The starting design is a 65-residue minibinder that lays its second strand alongside a strand of its target, ribosomal RNA small subunit methyltransferase E 1 from Borreliella burgdorferi.

Target sequence: MNLMLITFNEFKTGISLNDTRAEHLVKILKLKDNDKFKFGILGEKNIYHCIYKKDKKLFFKKIFKVGESNKLKKLYVLIGMIRPIVAKRIIKELASIGTYKIIFFNTELTEKSYLNSKIFKNNDCEKHLIAGAMQGKITYLPKIKIIKNLKESLKYIQQENFEIKILLEKNSEKNLIDIEQINNAVIIVGPERGFTEKEKQLIAQYNFSPYSISTNTLRTETATIAASIITASKLINM

Starting design: DDDDDADGFRELTFEDENGREVEVIIPRLEDESLEAWRAFIAETRREMIAEGLRFLGISNPYANR

This is the structural model for those sequences.
């Protein structure tokens, strides 16, 4: 069952019948008055069932608390910028996982214009975050940050105390599946063409250690998502 | 106190046969008079009691908003 996400203002005042969420309930799920559906309010812990009323708008008529959302996991993911269409998919999937923060930055081997993409303008990322959160049944959204380059990204995360700093790298001696339980983590992933040797040296200077997840070559998208799930599974008290 | 506030939410708390709490939130809808809202709250309370739930109280779940 899908989780609908709304703002507190929408909770108070209802949702336009032209809204895709309202159309989904009425036209696709064919819910009648008195049928129940699940929703949550962005940034708040409770998950509800609602009996809705269709009138001028879609109103939330009777509301039953049925649970609480998981909190975001204490996991940061730093991603060397990639094609914008791939970034959209990663944003959605990392939101479903409950990632705390997603940071995009330029690398030497990344097309420089990617950070100028529309997905980073006018809150366009937010719709992908919301879609992922609805799928993951989470009421909290990751924060997205754009940082101009690798060095500034490393300086930024240095302000936080991470128990483990993970560089995803093929053929590493250590495998991510073998790490012990941890309280928080940061993962850095290169673009499709990887990091240069100079970039790897800089990453190591910031105390990132290389880990692998597969003996086979993985797309950046697949590697990022898999590493995030594996690392999240090791977090204590998420 | 069971009302008065135009901010428009009330929460009814009940107990089911297993001792678990059941909470129902009833917003006042945009075009709904205060009288209609109060009547719907009372109707909902009666319906839940008729279904076997024991009424525990009424509150404003968003009083700090």
């Amino acid at each position: 069952m899908n989780l609908m996400l709304i703002t507190f203002n929408e909770f108070k005042t209802g949702i336009s019948l032209n809204d895709t969420r309202a159309e989904h309930l009425v036209k696709i799920l064919k819910l009648k008055d008195n049928d129940k559906f699940k929703f949550g309010i962005l940034g708040e812990k409770n998950i509800y069932h609602c009996i809705y009323k269709k009138d001028k708008k879609l109103f939330f008529k009777k509301i039953f608390k049925v649970g609480e959302s998981n909190k975001l996991k204490k996991l940061y993911v730093l991603i060397g910028m990639i094609r914008p269409i791939v970034a959209k998919r990663i944003i959605k999937e990392l939101a479903s996982i409950g990632t705390y923060k997603i940071i995009f930055f330029n690398t030497e081997l990344t097309e420089k214009s990617y950070l100028n993409s529309k997905i980073f303008k006018n809150n366009d990322c937010e719709k992908h975050l919301i879609a992922g959160a609805m799928q993951g049944k989470i009421t909290y959204l990751p924060k997205i940050k754009i940082i101009k380059n690798l060095k500034e990204s490393l300086k930024y995360i240095q302000q936080e105390n991470f128990e483990i700093k993970i560089l995803l790298e093929k053929n590493s001696e250590k495998n991510l599946i073998d790490i012990e339980q941890i309280n928080n983590a940061v993962i850095i992933v290169g673009p499709e063409r990887g990091f240069t040797e100079k970039e790897k040296q800089l990453i190591a200077q910031y105390n990132f250690s290389p880990y692998s997840i597969s003996t086979n070559t993985l797309r950046t998208e697949t590697a990022t998502i898999a590493a995030s799930i594996i690392t999240a599974s090791k977090l204590i008290n998420m | 106190d069971d009302d008065d506030d135009a901010d428009g939410f009330r929460e009814l708390t009940f107990e089911d046969e297993n001792g678990r709490e059941v909470e129902v939130i009833i917003p006042r809808l945009e075009d709904e008079s205060l009288e209609a809202w109060r009547a719907f709250i009372a109707e909902t309370r009666r319906e839940m009691i008729a279904e076997g739930l024991r009424f525990l109280g009424i509150s404003n779940p968003y009083a700090n908003r």

All structures here are predicted, and each outcome comes from comparing computed interfaces, with nothing measured.

The binder's Ile25 makes a backbone hydrogen bond with target Ile63, while binder Val24 and Pro27 rest on neighboring side chains. The binder's first helix brings Phe40, Thr44, Glu47 and Met48 against target Lys61, Lys62 and Phe64, and an acidic binder loop pairs with target Lys56, Lys57 and Lys61. Binder Phe9 and Tyr62 cover Phe8 and Phe11 on a target helix, with the binder's terminal Arg65 close by.

The first mutant, Y62V, is strongly disfavored by the calculation. Tyr62, in a loop near the binder's end, lies against target Phe8 and Phe11 and hydrogen bonds to target Tyr48. With valine, the binder cannot be placed reliably. Valine has neither a ring nor a hydroxyl, so it probably cannot serve this aromatic patch.

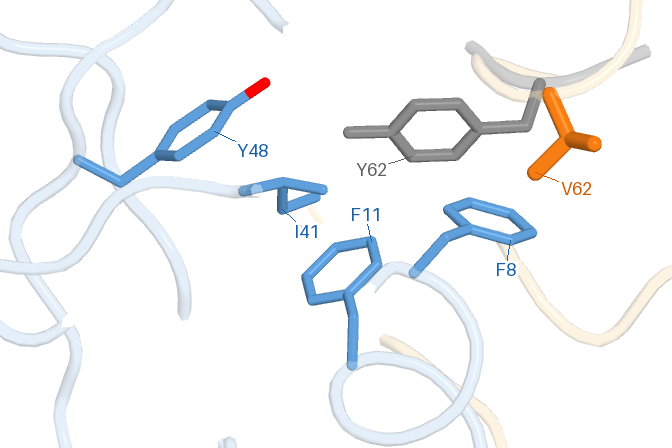
Y62V among target Phe8, Phe11, Ile41 and Tyr48, with the old side chain gray, the new one orange and target residues blue. The close-ups each come from a single predicted structure, whose polar contacts are dashed; a bond that most other predictions lack is treated as absent in the text.

R65N is predicted to bind much more weakly than the starting design. The binder's arginine leans on target Phe8 and forms a salt bridge with target Glu44. Asparagine, shorter and neutral, seems ill suited to either role, and the binder's position becomes uncertain.

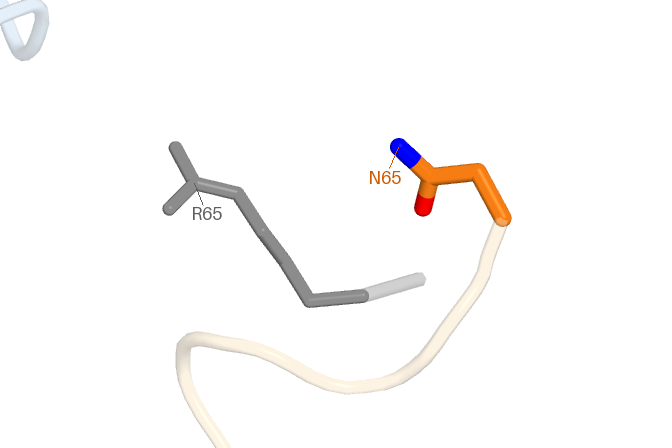
R65N, with the old binder laid onto the new pose and no target residue near enough to draw.

E23I, in the binder's second strand, is slightly favored and becomes the running best. Glutamate only grazes target Ile63, Phe64 and Lys65, whereas isoleucine packs against that lysine and hydrogen bonds with it, backbone to backbone. Branching at the beta carbon suits an extended chain, which may help lengthen the pairing between the strands.

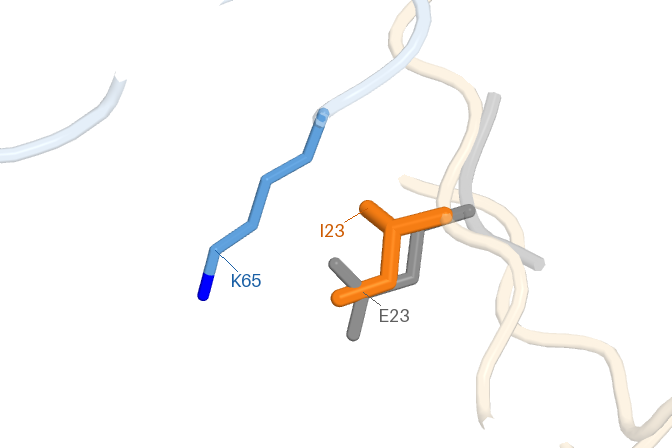
E23I beside target Lys65.

On this background, the calculation probably disfavors R65V. Valine keeps no stable contact, giving up the arginine's hold on target Phe8 and Glu44. Taken with the asparagine result, this suggests that reach and positive charge are useful at the binder's terminus.

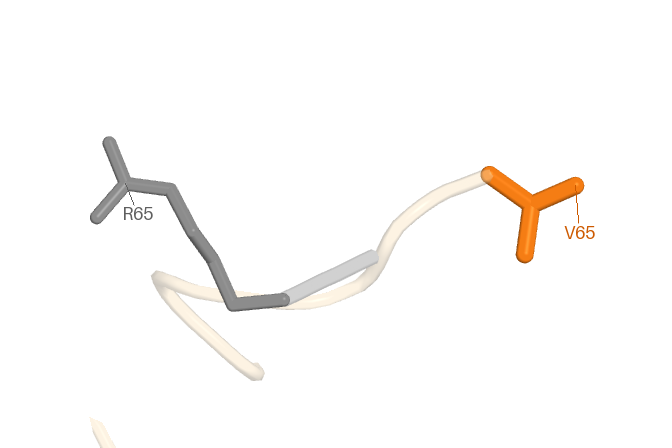
R65V, with the old binder superimposed on the new pose and no target residue within drawing range.

F40A is predicted to be damaging. The phenyl ring extends from the binder's helix onto target Lys61 and Lys62, and alanine maintains neither contact. Lysine has a long hydrocarbon stem that can pack against a ring, and losing this packing is a plausible cost. New contacts from binder Ile26 and Leu29 apparently do not compensate.

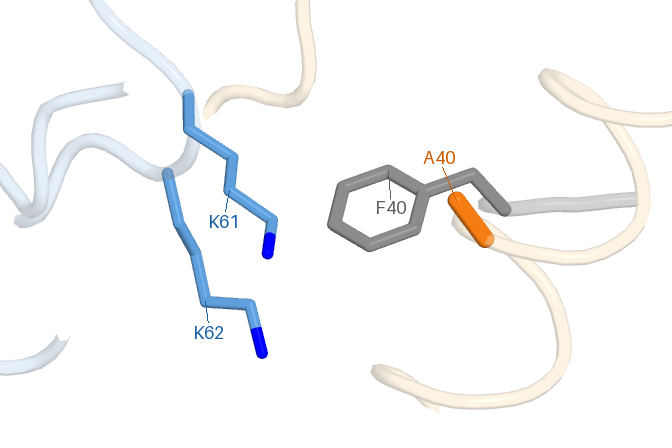
F40A opposite target Lys61 and Lys62.

The mutant I26V, one carbon smaller in the second strand, is predicted to bind more weakly. Both side chains merely brush target Lys61, so their own contacts do not explain the result. The effect may be indirect, since binder Ile25 next door loses its packing against target Tyr48.

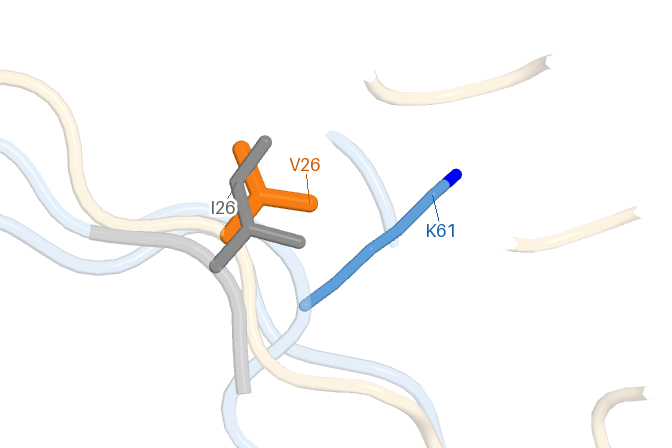
I26V near target Lys61.

D31Q+M48Y is heavily disfavored by the calculation. In the running best, binder Asp31 forms a salt bridge from its loop to target Lys56, and binder Met48 lightly touches target Phe64. The mutant has no dependable docked arrangement. Either the lost charge or the bulkier helix residue could be responsible, and the two cannot be separated here.

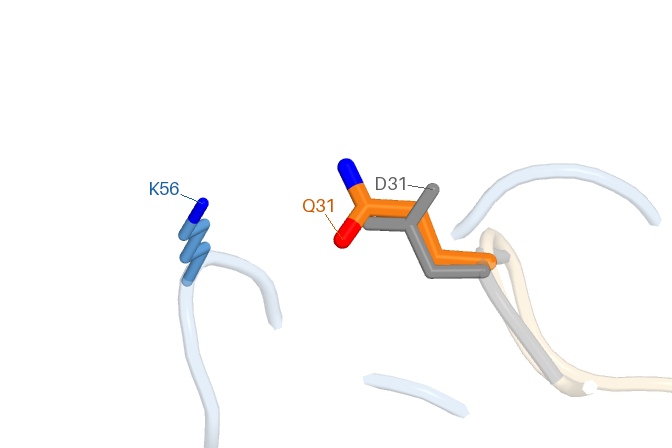
D31Q with target Lys56.

P27A is predicted to bind more tightly, and it joins E23I in the running best. Proline sits against target Phe60 and Ile63 but has no amide hydrogen to donate. Alanine trades that packing for backbone hydrogen bonds with target Lys61, which probably extends the strand pairing. Nearby, binder Ile26 settles on target Lys62, and binder Leu29 and Glu32 regain their contacts with target Lys61, although the salt bridge to target Lys56 is lost.

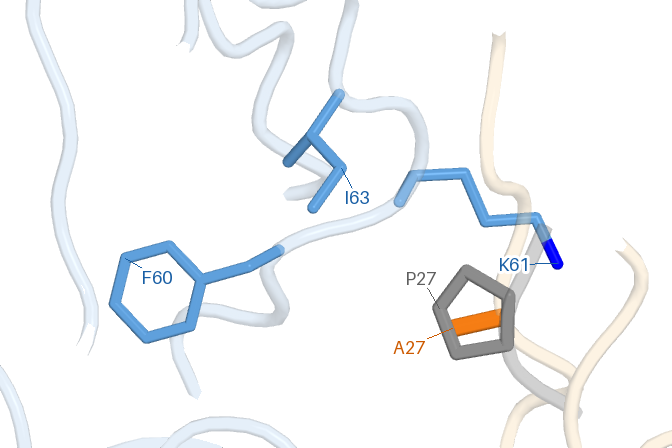
P27A alongside target Phe60, Lys61 and Ile63.

At the same position, A27E is predicted to be severely damaging. The alanine's backbone bonds to target Lys61 give way to a complex that cannot be modelled with confidence. Glutamate offers the same backbone groups, so the trouble presumably lies in its side chain, perhaps in bringing a charge close to the target's aromatic rings.

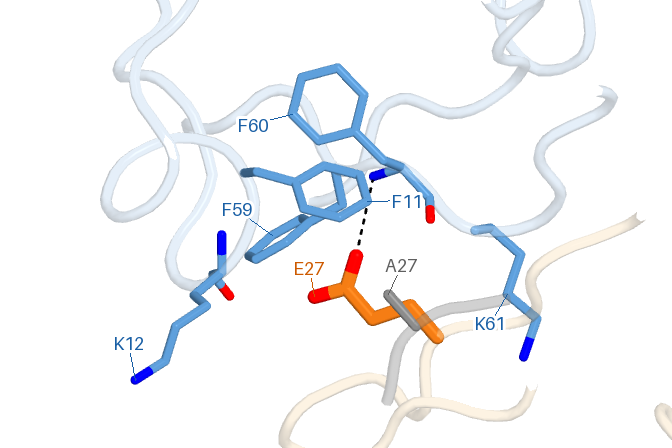
A27E amid target Phe11, Lys12, Phe59, Phe60 and Lys61.

The calculation favors F40Y, and the edit is carried forward. Tyrosine covers target Lys61 and Lys62 just as phenylalanine does. Its hydroxyl may suit the polar surroundings of the lysine tips, but no new hydrogen bond appears to support that interpretation.

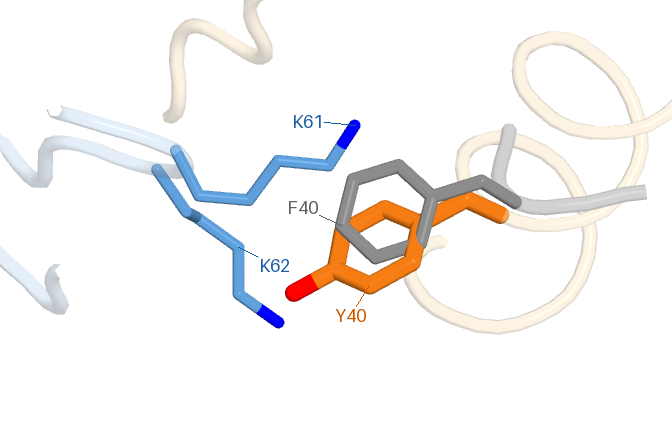
F40Y against target Lys61 and Lys62.

D7S+E11Q is predicted to be advantageous, so both edits enter the running best. The binder's loop residue Asp7 only skims target Lys12, and serine makes no lasting contact. Position 11, in the binder's first strand, has no stable contact in either form. The contacts therefore leave the gain unexplained. Removing negative charge may ease repulsion within this acidic binder, but neither edit can be credited alone.

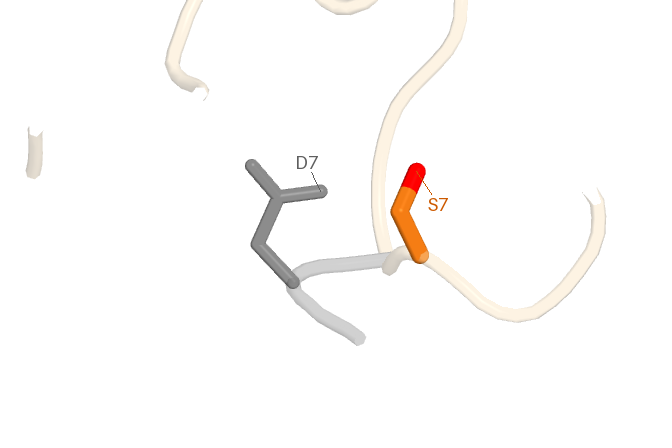
D7S, with the old binder overlaid on the new pose and no target residue close enough to show.

I26E is expected to bind far more weakly. Glutamate still lies against target Lys62, but binder Glu47 loses its salt bridge to that lysine and binder Met48 leaves target Phe64. Polar contacts gained elsewhere do not appear to offset this. Since valine is also disfavored here, the full hydrophobic bulk of isoleucine may help position the binder's strand and helix.

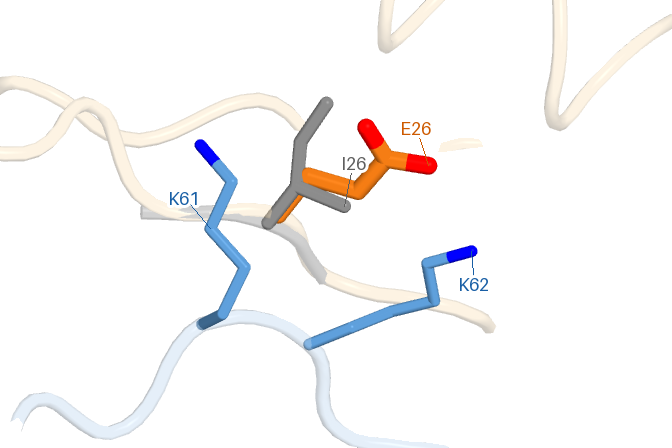
I26E next to target Lys61 and Lys62.

The mutant I25Y+R28Y is strongly disfavored. Binder Ile25 sits at the center of the paired strand, touching target Tyr48 and Ile63, while binder Arg28, in the following loop, hardly meets target Lys61. With both tyrosines present, no reliable placement emerges. Crowding at binder position 25 is a reasonable guess, though neither edit is tested alone.

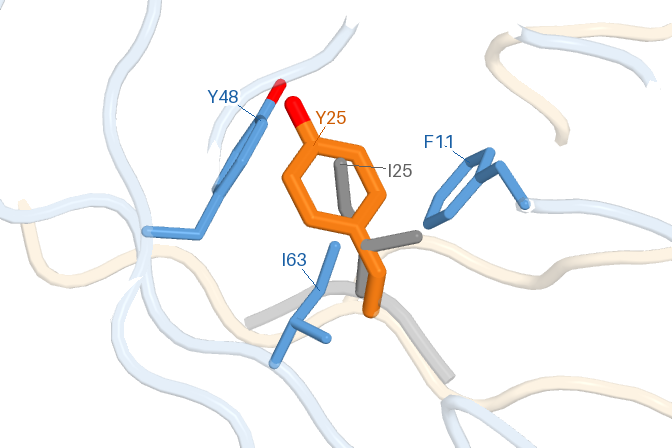
I25Y with target Phe11, Tyr48 and Ile63.

For F9V, in the binder's first strand, predicted binding is much weaker. Phenylalanine spans target Phe8, Phe11 and Lys12, of which valine reaches only Phe11. Binder Ile25 and Ala27 also come to touch that ring, while binder Val24 and Met48 lose contacts along the target strand. The large side chain seems to help seat the whole binder as well as cover the target helix.

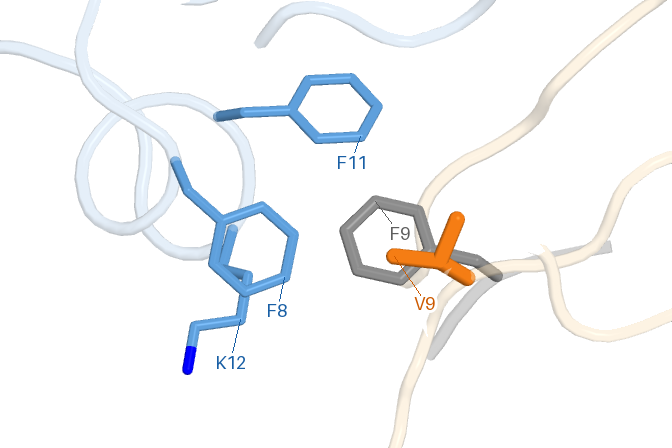
F9V facing target Phe8, Phe11 and Lys12.

A27Q+Y40D is predicted to be tolerated, with essentially no change, and is not carried forward. Glutamine keeps the backbone bonds to target Lys61, packs against target Phe60 and Lys61, and hydrogen bonds to the backbone of target Phe11 and Phe60. Aspartate replaces ring packing with salt bridges to target Lys61 and Lys62. Each edit may be neutral, or one may offset the other. In this pairing, at least, binder position 27 has room for a long uncharged side chain.

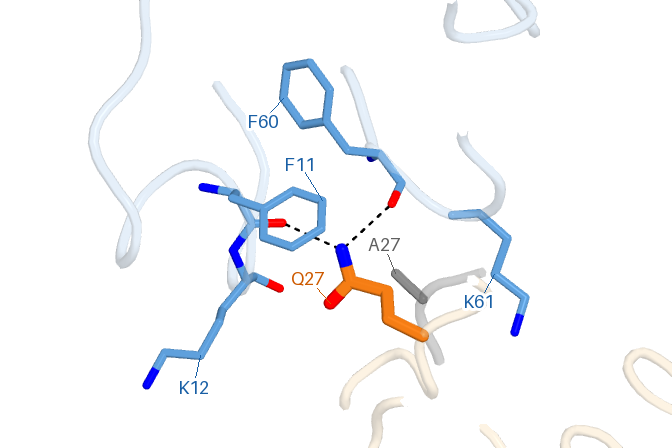
A27Q among target Phe11, Lys12, Phe60 and Lys61.

Y40A is disfavored by the calculation. Alanine scarcely reaches target Lys61 and leaves target Lys62, which also loses its contact with binder Val24. This echoes F40A and suggests that the helix needs a side chain able to engage the lysine pair.

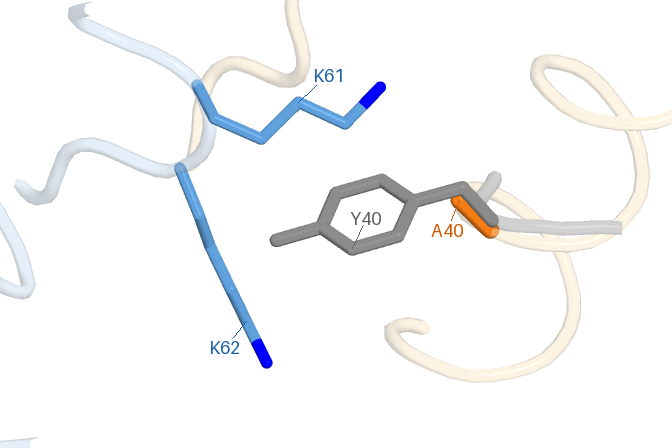
Y40A beside target Lys61 and Lys62.

The loop edit E32W is predicted to be highly damaging. The glutamate's salt bridge to target Lys61 disappears, and tryptophan finds no consistent partner. Binder Ala27 also loses its backbone bonds to the same lysine, so the salt bridge may help secure this end of the strand pairing.

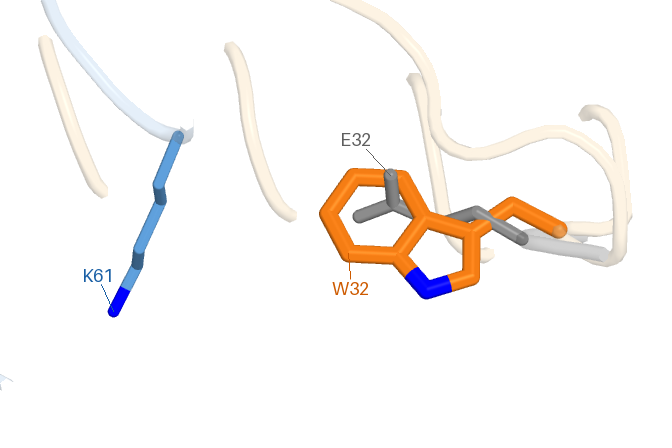
E32W near target Lys61.

V24M is predicted to be tolerated but no better, leaving the running best unchanged. Methionine rests on target Lys62 and Phe64 as valine does. Small shifts elsewhere appear to balance out: binder Val22 gains contact with target Phe64, for example, while binder Phe9 loses contact with target Phe8.

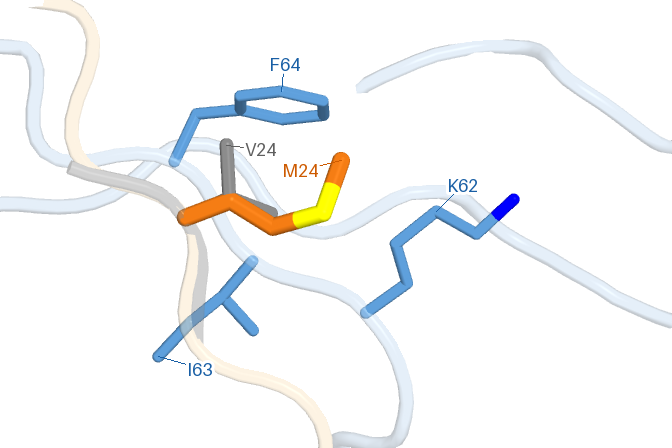
V24M alongside target Lys62, Ile63 and Phe64.

The best design overall is D7S+E11Q+E23I+P27A+F40Y. It is strongly favored over the starting design, and its interface is predicted with confidence.

Final design: DDDDDASGFRQLTFEDENGREVIVIIARLEDESLEAWRAYIAETRREMIAEGLRFLGISNPYANR

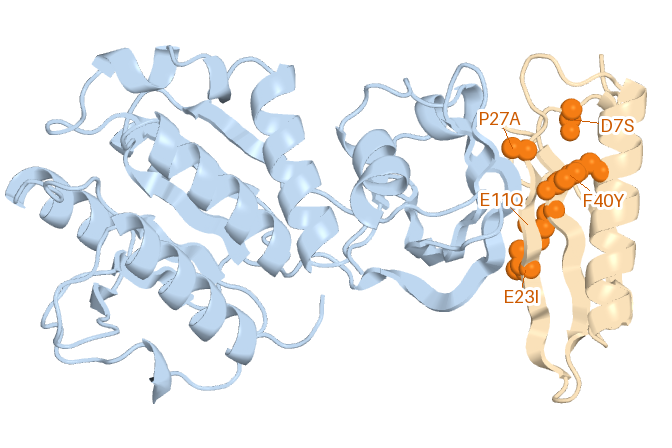
The whole final complex, with the target pale blue, the binder pale orange and side chains that differ from the start as orange spheres.

For this target, the predictions favor a binder strand that pairs through its backbone at positions 23, 25 and 27 with target Lys65, Ile63 and Lys61. Isoleucine suits binder positions 23, 25 and 26, and position 24 accepts valine or methionine. Position 27 appears to want a free backbone amide and an uncharged side chain, as alanine provides.

Around that strand, the favored binder covers target Phe8 and Phe11 with aromatic rings at its positions 9 and 62, and reaches target Glu44 with Arg65. It meets target Lys61 and Lys62 with both packing and charge: binder Tyr40 lies against them, while binder Glu32 and Glu47 supply salt bridges. Aspartate at binder position 40 is tolerated alongside glutamine at 27, and the neutral pair Ser7 and Gln11 is preferred to the original acids.

The predictions argue against shrinking the binder's aromatic contacts to valine or alanine, replacing its Arg65 with a short neutral residue, placing glutamate at its positions 26 or 27, or exchanging the salt bridge of its Glu32 for hydrophobic bulk.